The target is a monoamine oxidase from Paracoccaceae, possibly a single domain of it.

Target sequence: MSLFYEDVQTGASYTTPVHRITETDIADFCRLTRDHHPLHTDAAYARGAGFPGLIAHGLYGLALMEGLKTELHLYDESSIASLGWDKVRFRTPLLANDIVHVEMDFVAKRESRGRGVVTEAVRLMRGADVVMDAEHVSLIRIRG

Starting nanobody (VHH) binder, numbered sequentially along the chain: EVQLVESGGGLVQAGGSLRLSCVASGITISGNIMAWYRQPPGNERDWVATIGDVWTLYADSVKGRFTVSRDNAKNTLYLQMNSLEPEDTATYYCWDAFNKIWGQGTLVTVSS

Predicted starting complex, target first:
Amino acid sequence: MSLFYEDVQTGASYTTPVHRITETDIADFCRLTRDHHPLHTDAAYARGAGFPGLIAHGLYGLALMEGLKTELHLYDESSIASLGWDKVRFRTPLLANDIVHVEMDFVAKRESRGRGVVTEAVRLMRGADVVMDAEHVSLIRIRG
Amino acid sequence: EVQLVESGGGLVQAGGSLRLSCVASGITISGNIMAWYRQPPGNERDWVATIGDVWTLYADSVKGRFTVSRDNAKNTLYLQMNSLEPEDTATYYCWDAFNKIWGQGTLVTVSS
Repeated sequence: MSLFYEDVQTGASYTTPVHRITETDIADFCRLTRDHHPLHTDAAYARGAGFPGLIAHGLYGLALMEGLKTELHLYDESSIASLGWDKVRFRTPLLANDIVHVEMDFVAKRESRGRGVVTEAVRLMRGADVVMDAEHVSLIRIRG
Repeated sequence: EVQLVESGGGLVQAGGSLRLSCVASGITISGNIMAWYRQPPGNERDWVATIGDVWTLYADSVKGRFTVSRDNAKNTLYLQMNSLEPEDTATYYCWDAFNKIWGQGTLVTVSS
């Protein structure tokens, strides 16, 4: 069921299913973004840098947060646009073979020019550990 | 002139504890990614733990038993090892990933 502006309740929380990050996922992100830093492509290099193996890009984690959120289908009929991401912080390294999920809260909403502006607090979790967090700003329709 | 020197190794009974130190000279380790590795007799060097500025990572085999920490004022990296098991027997090395230098190692032997 799609949430329109009126349906959004500040303080409501949602959790996505888990996802395992694969070396293939990381390689695909390298190809798409052209970021082939050896930390993401060369396991020996990553180990030399002090990590147990390949690490994912911080920006891959950000993209994955949005992708996993869309699988909750909160805005299928109401979404107009993403207005941006604020306060993005990478807390811990994101590793190949990590099992992650997303937790989000609606933290604020306001009406602007006949549209709803919704602020979401979003966290990428590895078990109980926060890997990264940010705020996402969504523009959605008002039902009327 | 630039070196990492490990100390604190020795012989300990299973279930015991040791604290390893890695003192840096000629470089400052504050904020660096630093790691502990270990090399069991006759085996390859295995990753144990890594510390960054605000985070730590542990190998599954040591998680919950080992704690990595750093004292920036003393320019020293630590590894607290609790509930030691015979399979923890190895030479332990510290590694500074920013400066690409290894310590000389300290031997830990855990007896049954």

All structures and outcomes described here come from computation, and none has been measured experimentally.

Trp55Thr, in the binder's CDR2, gives a predicted loss relative to the starting design. The tryptophan lies against target Phe51, Thr92 and Pro93, whereas the threonine variant cannot be placed reliably on the target. A short, polar side chain probably cannot cover this largely nonpolar loop surface as the broad indole ring does.

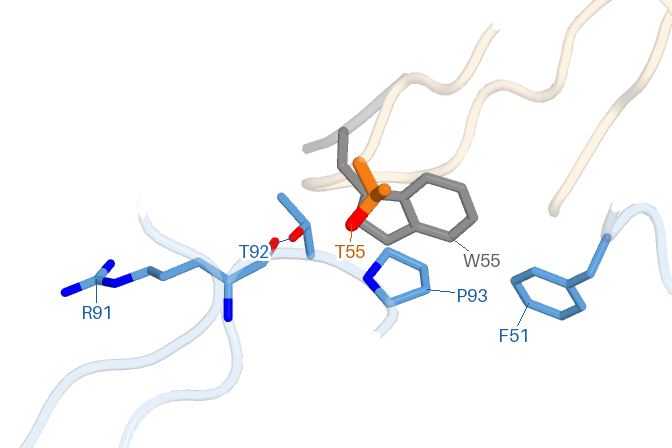
Trp55Thr, overlaid on the earlier design's pose near target Phe51, Thr92 and Pro93, with the old side chain in gray, the new one in orange and target residues in blue. Throughout, dashed lines are the polar contacts of just the one model drawn; the text follows the consensus of the predictions, so the two can differ.

Trp55Gln also underperforms the starting design in silico, and its binding geometry is uncertain. Glutamine reaches farther than threonine, but it is flexible and ends in a polar amide. Added length alone does not appear to replace the ring's contact with target Phe51 and Pro93.

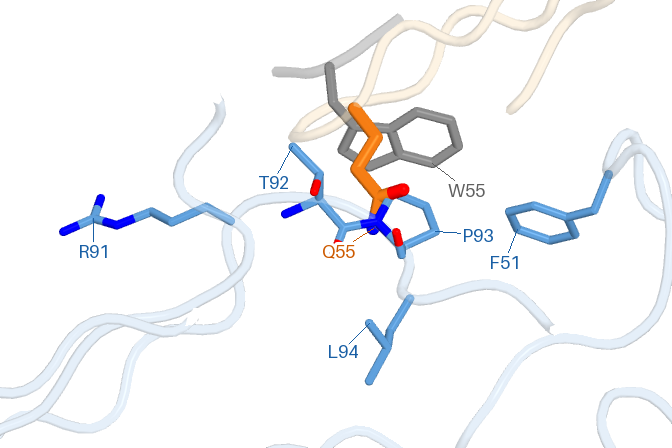
Trp55Gln, overlaid on the earlier design's pose, with target Phe51 and Arg91 to Leu94.

Ile33Val, in CDR1, leaves the prediction essentially unchanged, and the starting design remains the current lead. Isoleucine rests on target Gly50 and Phe51, while valine, one carbon smaller, only grazes Ala49 and Gly50. The nonpolar contact made by isoleucine therefore seems to contribute little.

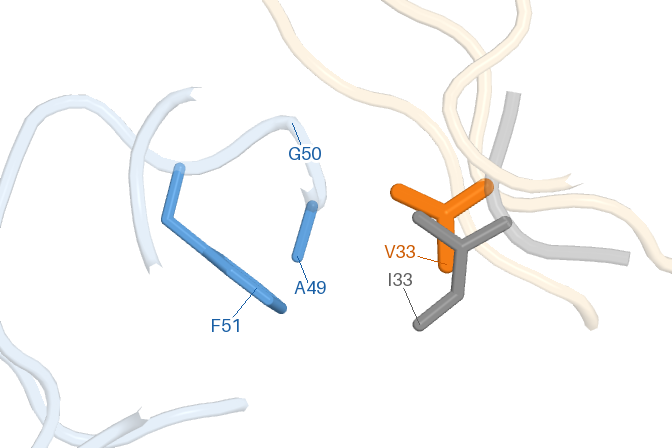
Ile33Val beside target Ala49, Gly50 and Phe51.

Ile33Phe produces a predicted loss. In place of isoleucine's contact with target Gly50 and Phe51, the model offers no dependable arrangement of the complex. Although a phenyl ring could in principle pair with Phe51, it may be too bulky for a position so near the target's main chain.

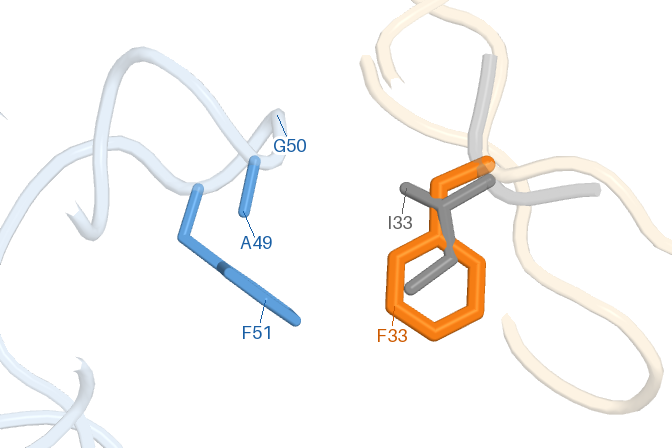
Ile33Phe with target Ala49, Gly50 and Phe51.

Trp95Tyr, in CDR3, yields a large predicted gain and becomes the current lead. The tryptophan only brushes target Arg47 and Gly48, whereas tyrosine forms a hydrogen bond to the backbone of Gly48, in a target helix. Glycine has no side chain to shield its backbone, which makes it an accessible polar partner. The gain plausibly comes from replacing a bulky, loosely engaged ring with a smaller one whose hydroxyl can reach that backbone.

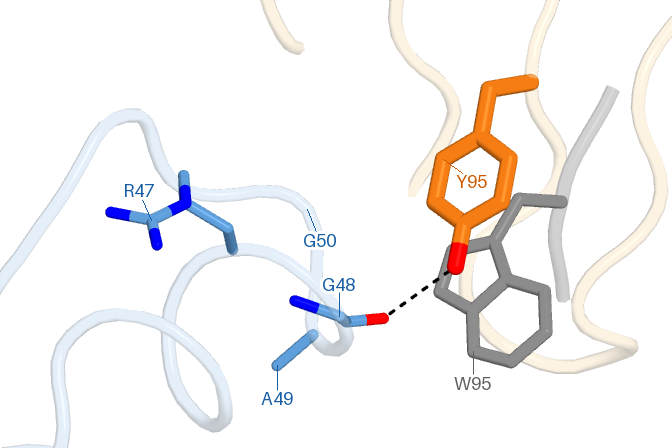
Trp95Tyr next to target Arg47 through Gly50.

Leu57Trp, in CDR2, underperforms the current lead by a wide margin in silico. In the lead, the leucine sits against target Phe51, Pro93 and Leu95; with tryptophan, the position of the binder is poorly defined. The patch is hydrophobic, but the much larger, rigid indole probably does not fit the space that leucine fills.

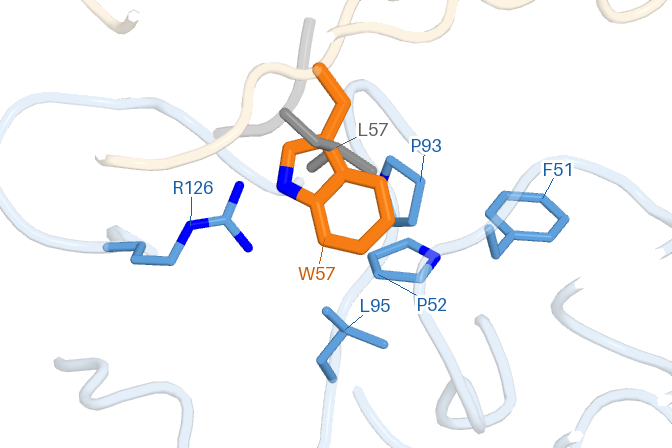
Leu57Trp among target Phe51, Pro52, Pro93, Leu95 and Arg126.

Ala35Val, in CDR1, brings a predicted gain and is carried forward with Tyr95. Alanine makes only marginal contact with target Gly50, and valine settles firmly against it. Because glycine contributes no side chain, the binder has to supply the volume here, and valine's additional methyl groups likely close a small gap.

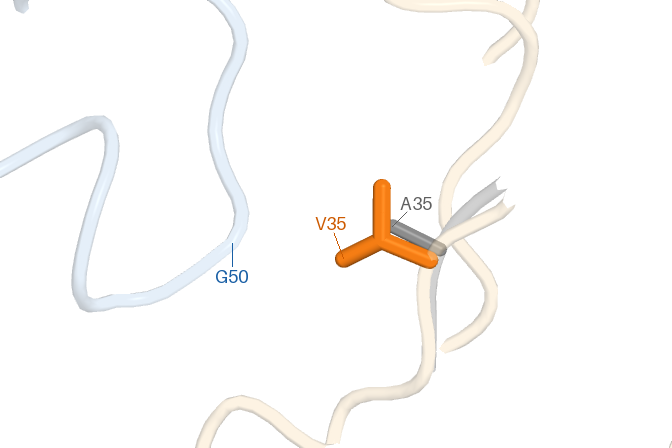
Ala35Val facing target Gly50.

Trp55Arg results in a large predicted loss. Tryptophan's contacts with target Phe51, Thr92 and Pro93 give way to a complex that cannot be modelled with confidence. Arginine is large and has a flat end group, but it is also flexible and positively charged, so it is probably a poor substitute on this mostly nonpolar surface.

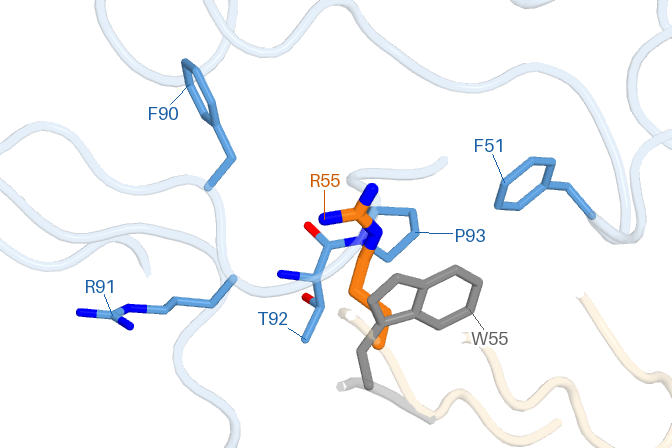
Trp55Arg, overlaid on the earlier design's pose, with target Phe51 and Phe90 to Pro93.

Ile33Asn/Phe98Gly outperforms the current lead in silico, and both changes are kept. At binder position 33, a nonpolar contact with target Phe51 is exchanged for a hydrogen bond to the backbone of Ala49. Binder position 98, in CDR3, has no persistent contact with the target as either phenylalanine or glycine. The new bond is an appealing explanation, but glycine could also alter the shape or flexibility of CDR3, and this variant does not separate the two effects.

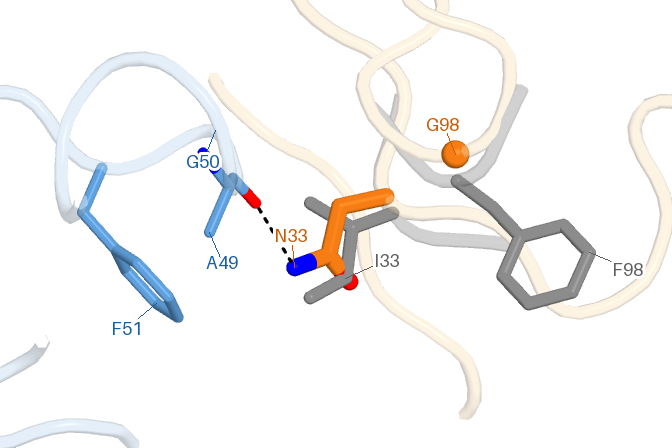
Ile33Asn/Phe98Gly, shown with target Ala49, Gly50 and Phe51.

Trp55Tyr/Leu57Asp leads to a large predicted loss. In the current lead, both binder residues touch target Phe51 and Pro93, with Trp55 extending to Thr92 and Leu57 to Leu95. The variant has no reliable docked arrangement. Tyrosine is a smaller aromatic, and aspartate would bring a charge to a hydrophobic patch where it is costly to shed water. Either could be responsible, so tyrosine's suitability on its own remains unknown.

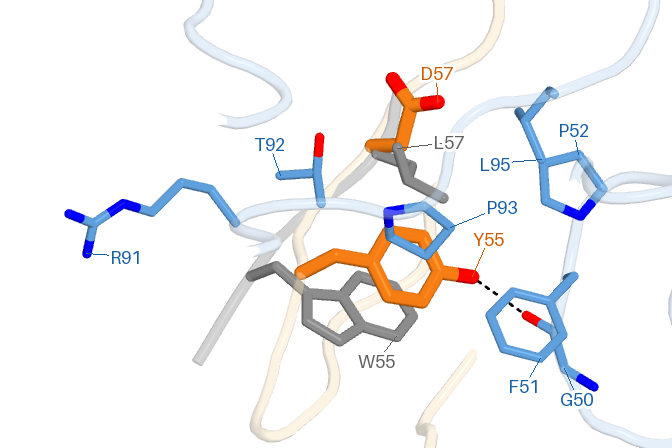
Trp55Tyr/Leu57Asp near target Phe51, Thr92, Pro93 and Leu95.

Asn33Leu/Tyr95Val falls far below the current lead in silico. Leucine contacts target Phe51 but gives up the hydrogen bond to Ala49, and valine neither bonds to Gly48 nor stays in touch with the target. Other contacts disappear too: binder Leu57 leaves Phe51, binder Ala97 leaves Ala49, and binder Lys100 loses its own bond to the Gly48 backbone. Removing both polar side chains appears to loosen the wider interface, although the share of each change is unresolved.

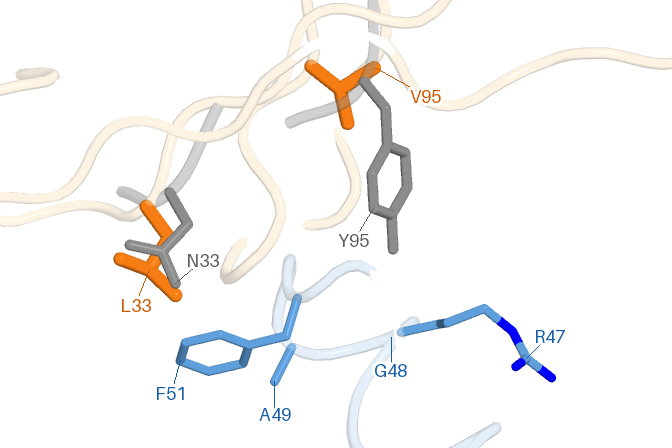
Asn33Leu/Tyr95Val with target Arg47, Gly48, Ala49 and Phe51.

For Leu57Arg/Lys100Val, the outcome is a large predicted loss. Arginine keeps leucine's contact with target Leu95 but not those with Phe51 and Pro93. It forms a salt bridge with target Asp98, yet also lies against the like-charged target Arg126. In CDR3, valine loses the hydrogen bond from Lys100 to the Gly48 backbone and makes no lasting contact. The salt bridge evidently does not offset the combined cost, which cannot be assigned to either change alone.

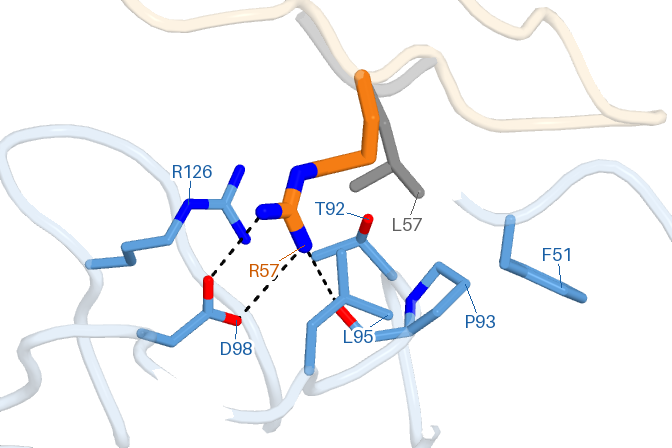
The Leu57Arg change with target Phe51, Pro93, Leu95, Asp98 and Arg126.

Thr50Ala/Tyr95Ala markedly underperforms in silico. Binder Thr50, in CDR2, hydrogen-bonds to the backbone of target Gly50, which alanine merely skims. Alanine at binder position 95 no longer engages the target, and the bonds to Gly48 from both Tyr95 and Lys100 are lost. Framework Trp47 of the binder gains a bond to the Gly50 backbone and a contact with Phe51, without rescuing the design. Lys100 loses its bond in both variants that shorten Tyr95, suggesting that the tyrosine helps hold CDR3 in place, though each includes a second change.

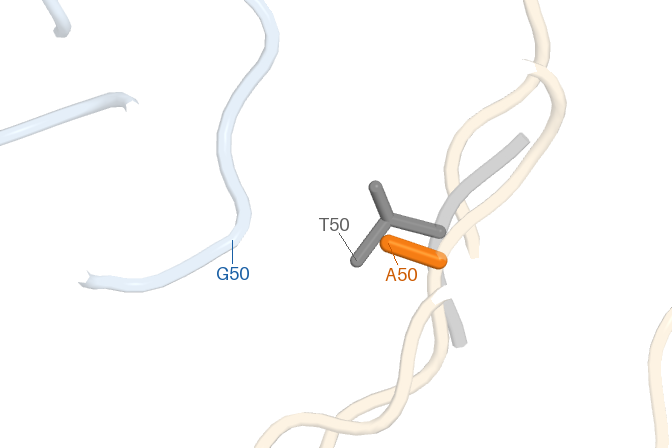
The Thr50Ala change in the binder, opposite target Gly50.

Trp55Val incurs a large predicted loss. Valine retains contact with target Pro93 but does not reach Phe51 or Thr92. Since valine is nonpolar, hydrophobicity alone seems insufficient. Together with the threonine, glutamine and arginine variants, this points to a need for a broad ring that spans both target loops.

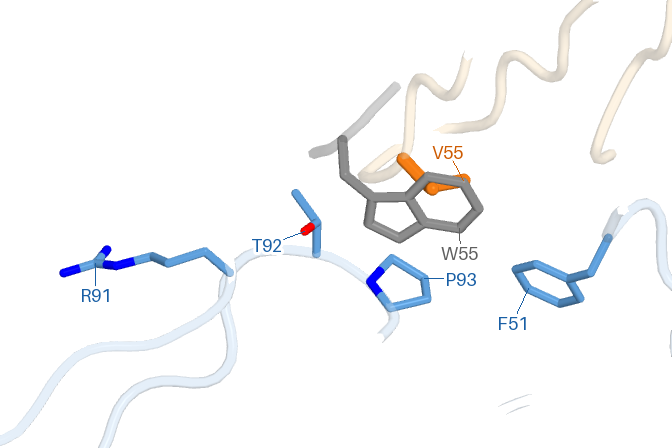
Trp55Val with target Phe51, Arg91, Thr92 and Pro93.

With Asn33Val/Val35Ile, the design substantially underperforms the current lead in silico. The lead has Asn33 bonded to the backbone of target Ala49 and Val35 against Gly50, whereas the variant's placement is uncertain. A valine side chain cannot make that hydrogen bond, and isoleucine may overfill the space beside Gly50. Valine was tolerated at position 33 earlier, but it then replaced isoleucine, with no such bond at stake. The individual effects are not separated here.

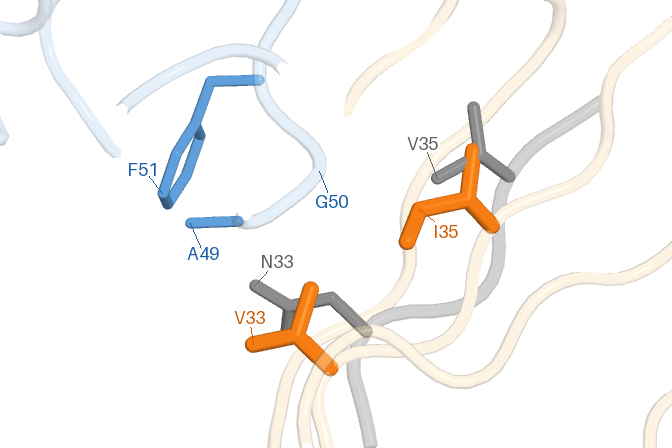
Asn33Val/Val35Ile alongside target Ala49, Gly50 and Phe51.

Ala97Leu, in CDR3, causes a large predicted loss. The binder's alanine fits against target Ala49, and the leucine variant yields no trustworthy model of the complex. A methyl group probably fills the available room already, so a larger side chain may push CDR3 away from the helix and disturb the neighboring hydrogen bonds.

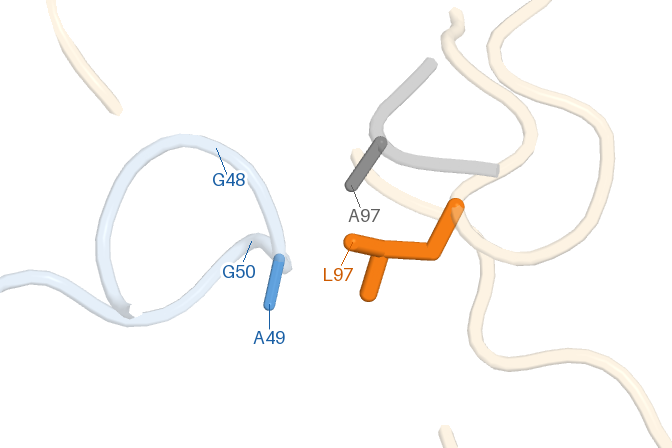
Ala97Leu near target Gly48, Ala49 and Gly50.

Asn33Asp gives a large predicted loss. The hydrogen bond to the backbone of target Ala49 disappears, leaving only faint contact with Ala49 and Phe51. Aspartate has nearly the same shape as asparagine, but it is charged and normally cannot donate a hydrogen bond. This suggests that asparagine donates to a backbone carbonyl, which a carboxylate would repel. As a single change, it also shows that position 33 matters to the prediction with Gly98 held constant.

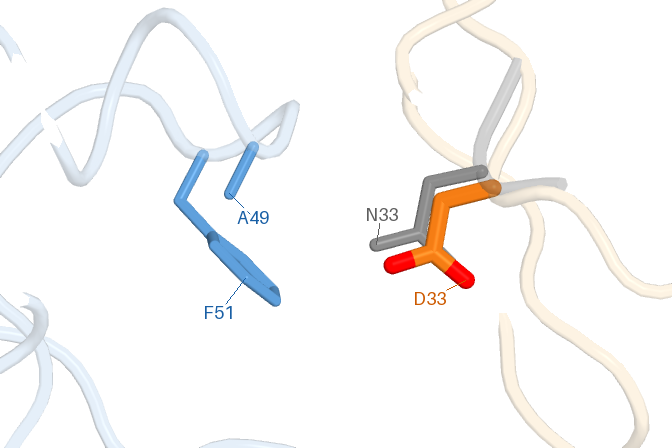
Asn33Asp beside target Ala49 and Phe51.

Asn33Gln underperforms the current lead in silico, though less severely than Asn33Asp. Glutamine preserves the hydrogen bond to the backbone of target Ala49 and adds contact with Phe51, but binder Leu57 loses its contact with Phe51. The amide appears suitable, while the extra methylene may shift the fit around that ring.

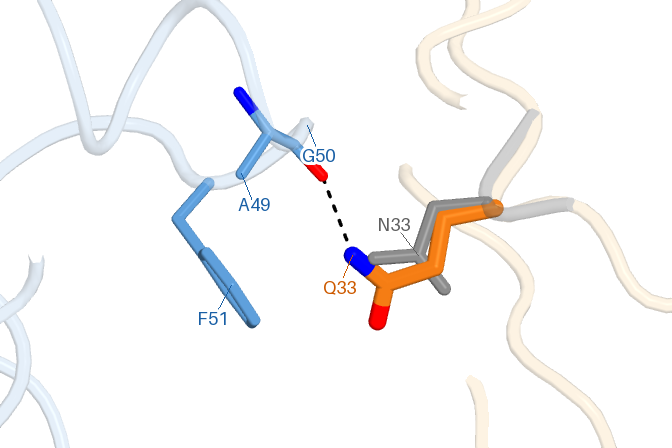
Asn33Gln with target Ala49, Gly50 and Phe51.

The best design overall is Ile33Asn/Ala35Val/Trp95Tyr/Phe98Gly. It far outperforms the starting design in silico, and its interface is predicted with confidence.

Final binder sequence: EVQLVESGGGLVQAGGSLRLSCVASGITISGNNMVWYRQPPGNERDWVATIGDVWTLYADSVKGRFTVSRDNAKNTLYLQMNSLEPEDTATYYCYDAGNKIWGQGTLVTVSS

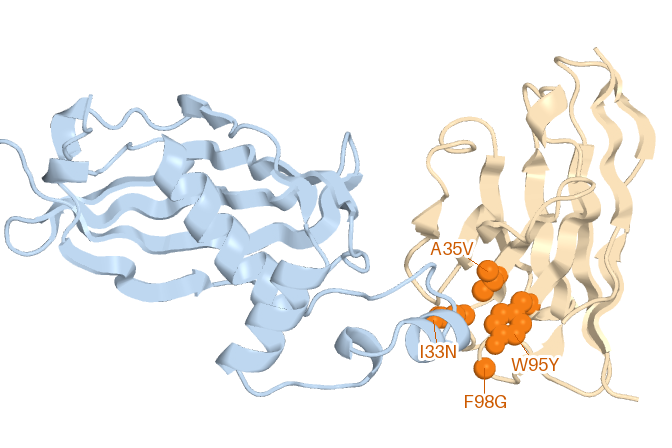
The whole final complex, with the target in pale blue, the binder in pale orange and the side chains that differ from the start as orange spheres.

Against this target, the predictions favor a binder that hydrogen-bonds to the accessible backbone from Gly48 to Gly50 and covers the adjoining hydrophobic loop surface. On the polar side, binder Tyr95 and Lys100 bond to target Gly48, binder Asn33 to target Ala49, and binder Thr50 to target Gly50. Tyrosine at position 95 gives the largest predicted gain, and position 33 does best with a short, neutral amide. Support for Thr50 and Lys100 is less direct, because each was replaced only alongside another change. Small nonpolar side chains complete the fit, with binder Val35 against target Gly50 and binder Ala97 against target Ala49.

On the hydrophobic side, the predictions favor the broad ring of binder Trp55 across target Phe51, Thr92 and Pro93, and the medium-sized aliphatic Leu57 against target Phe51, Pro93 and Leu95. In the binder's framework, Trp47 rests on target Pro52, and Lys63 forms a salt bridge with target Asp129 while lying near the like-charged Arg126; neither binder position was varied.

The predictions disfavor small or polar replacements for Trp55, added bulk at binder positions 57 and 97, and an aromatic, acidic or longer amide side chain at position 33. Variants that put a charge at position 57 or remove backbone hydrogen bonds also fare poorly, even when they gain a salt bridge or new contacts elsewhere.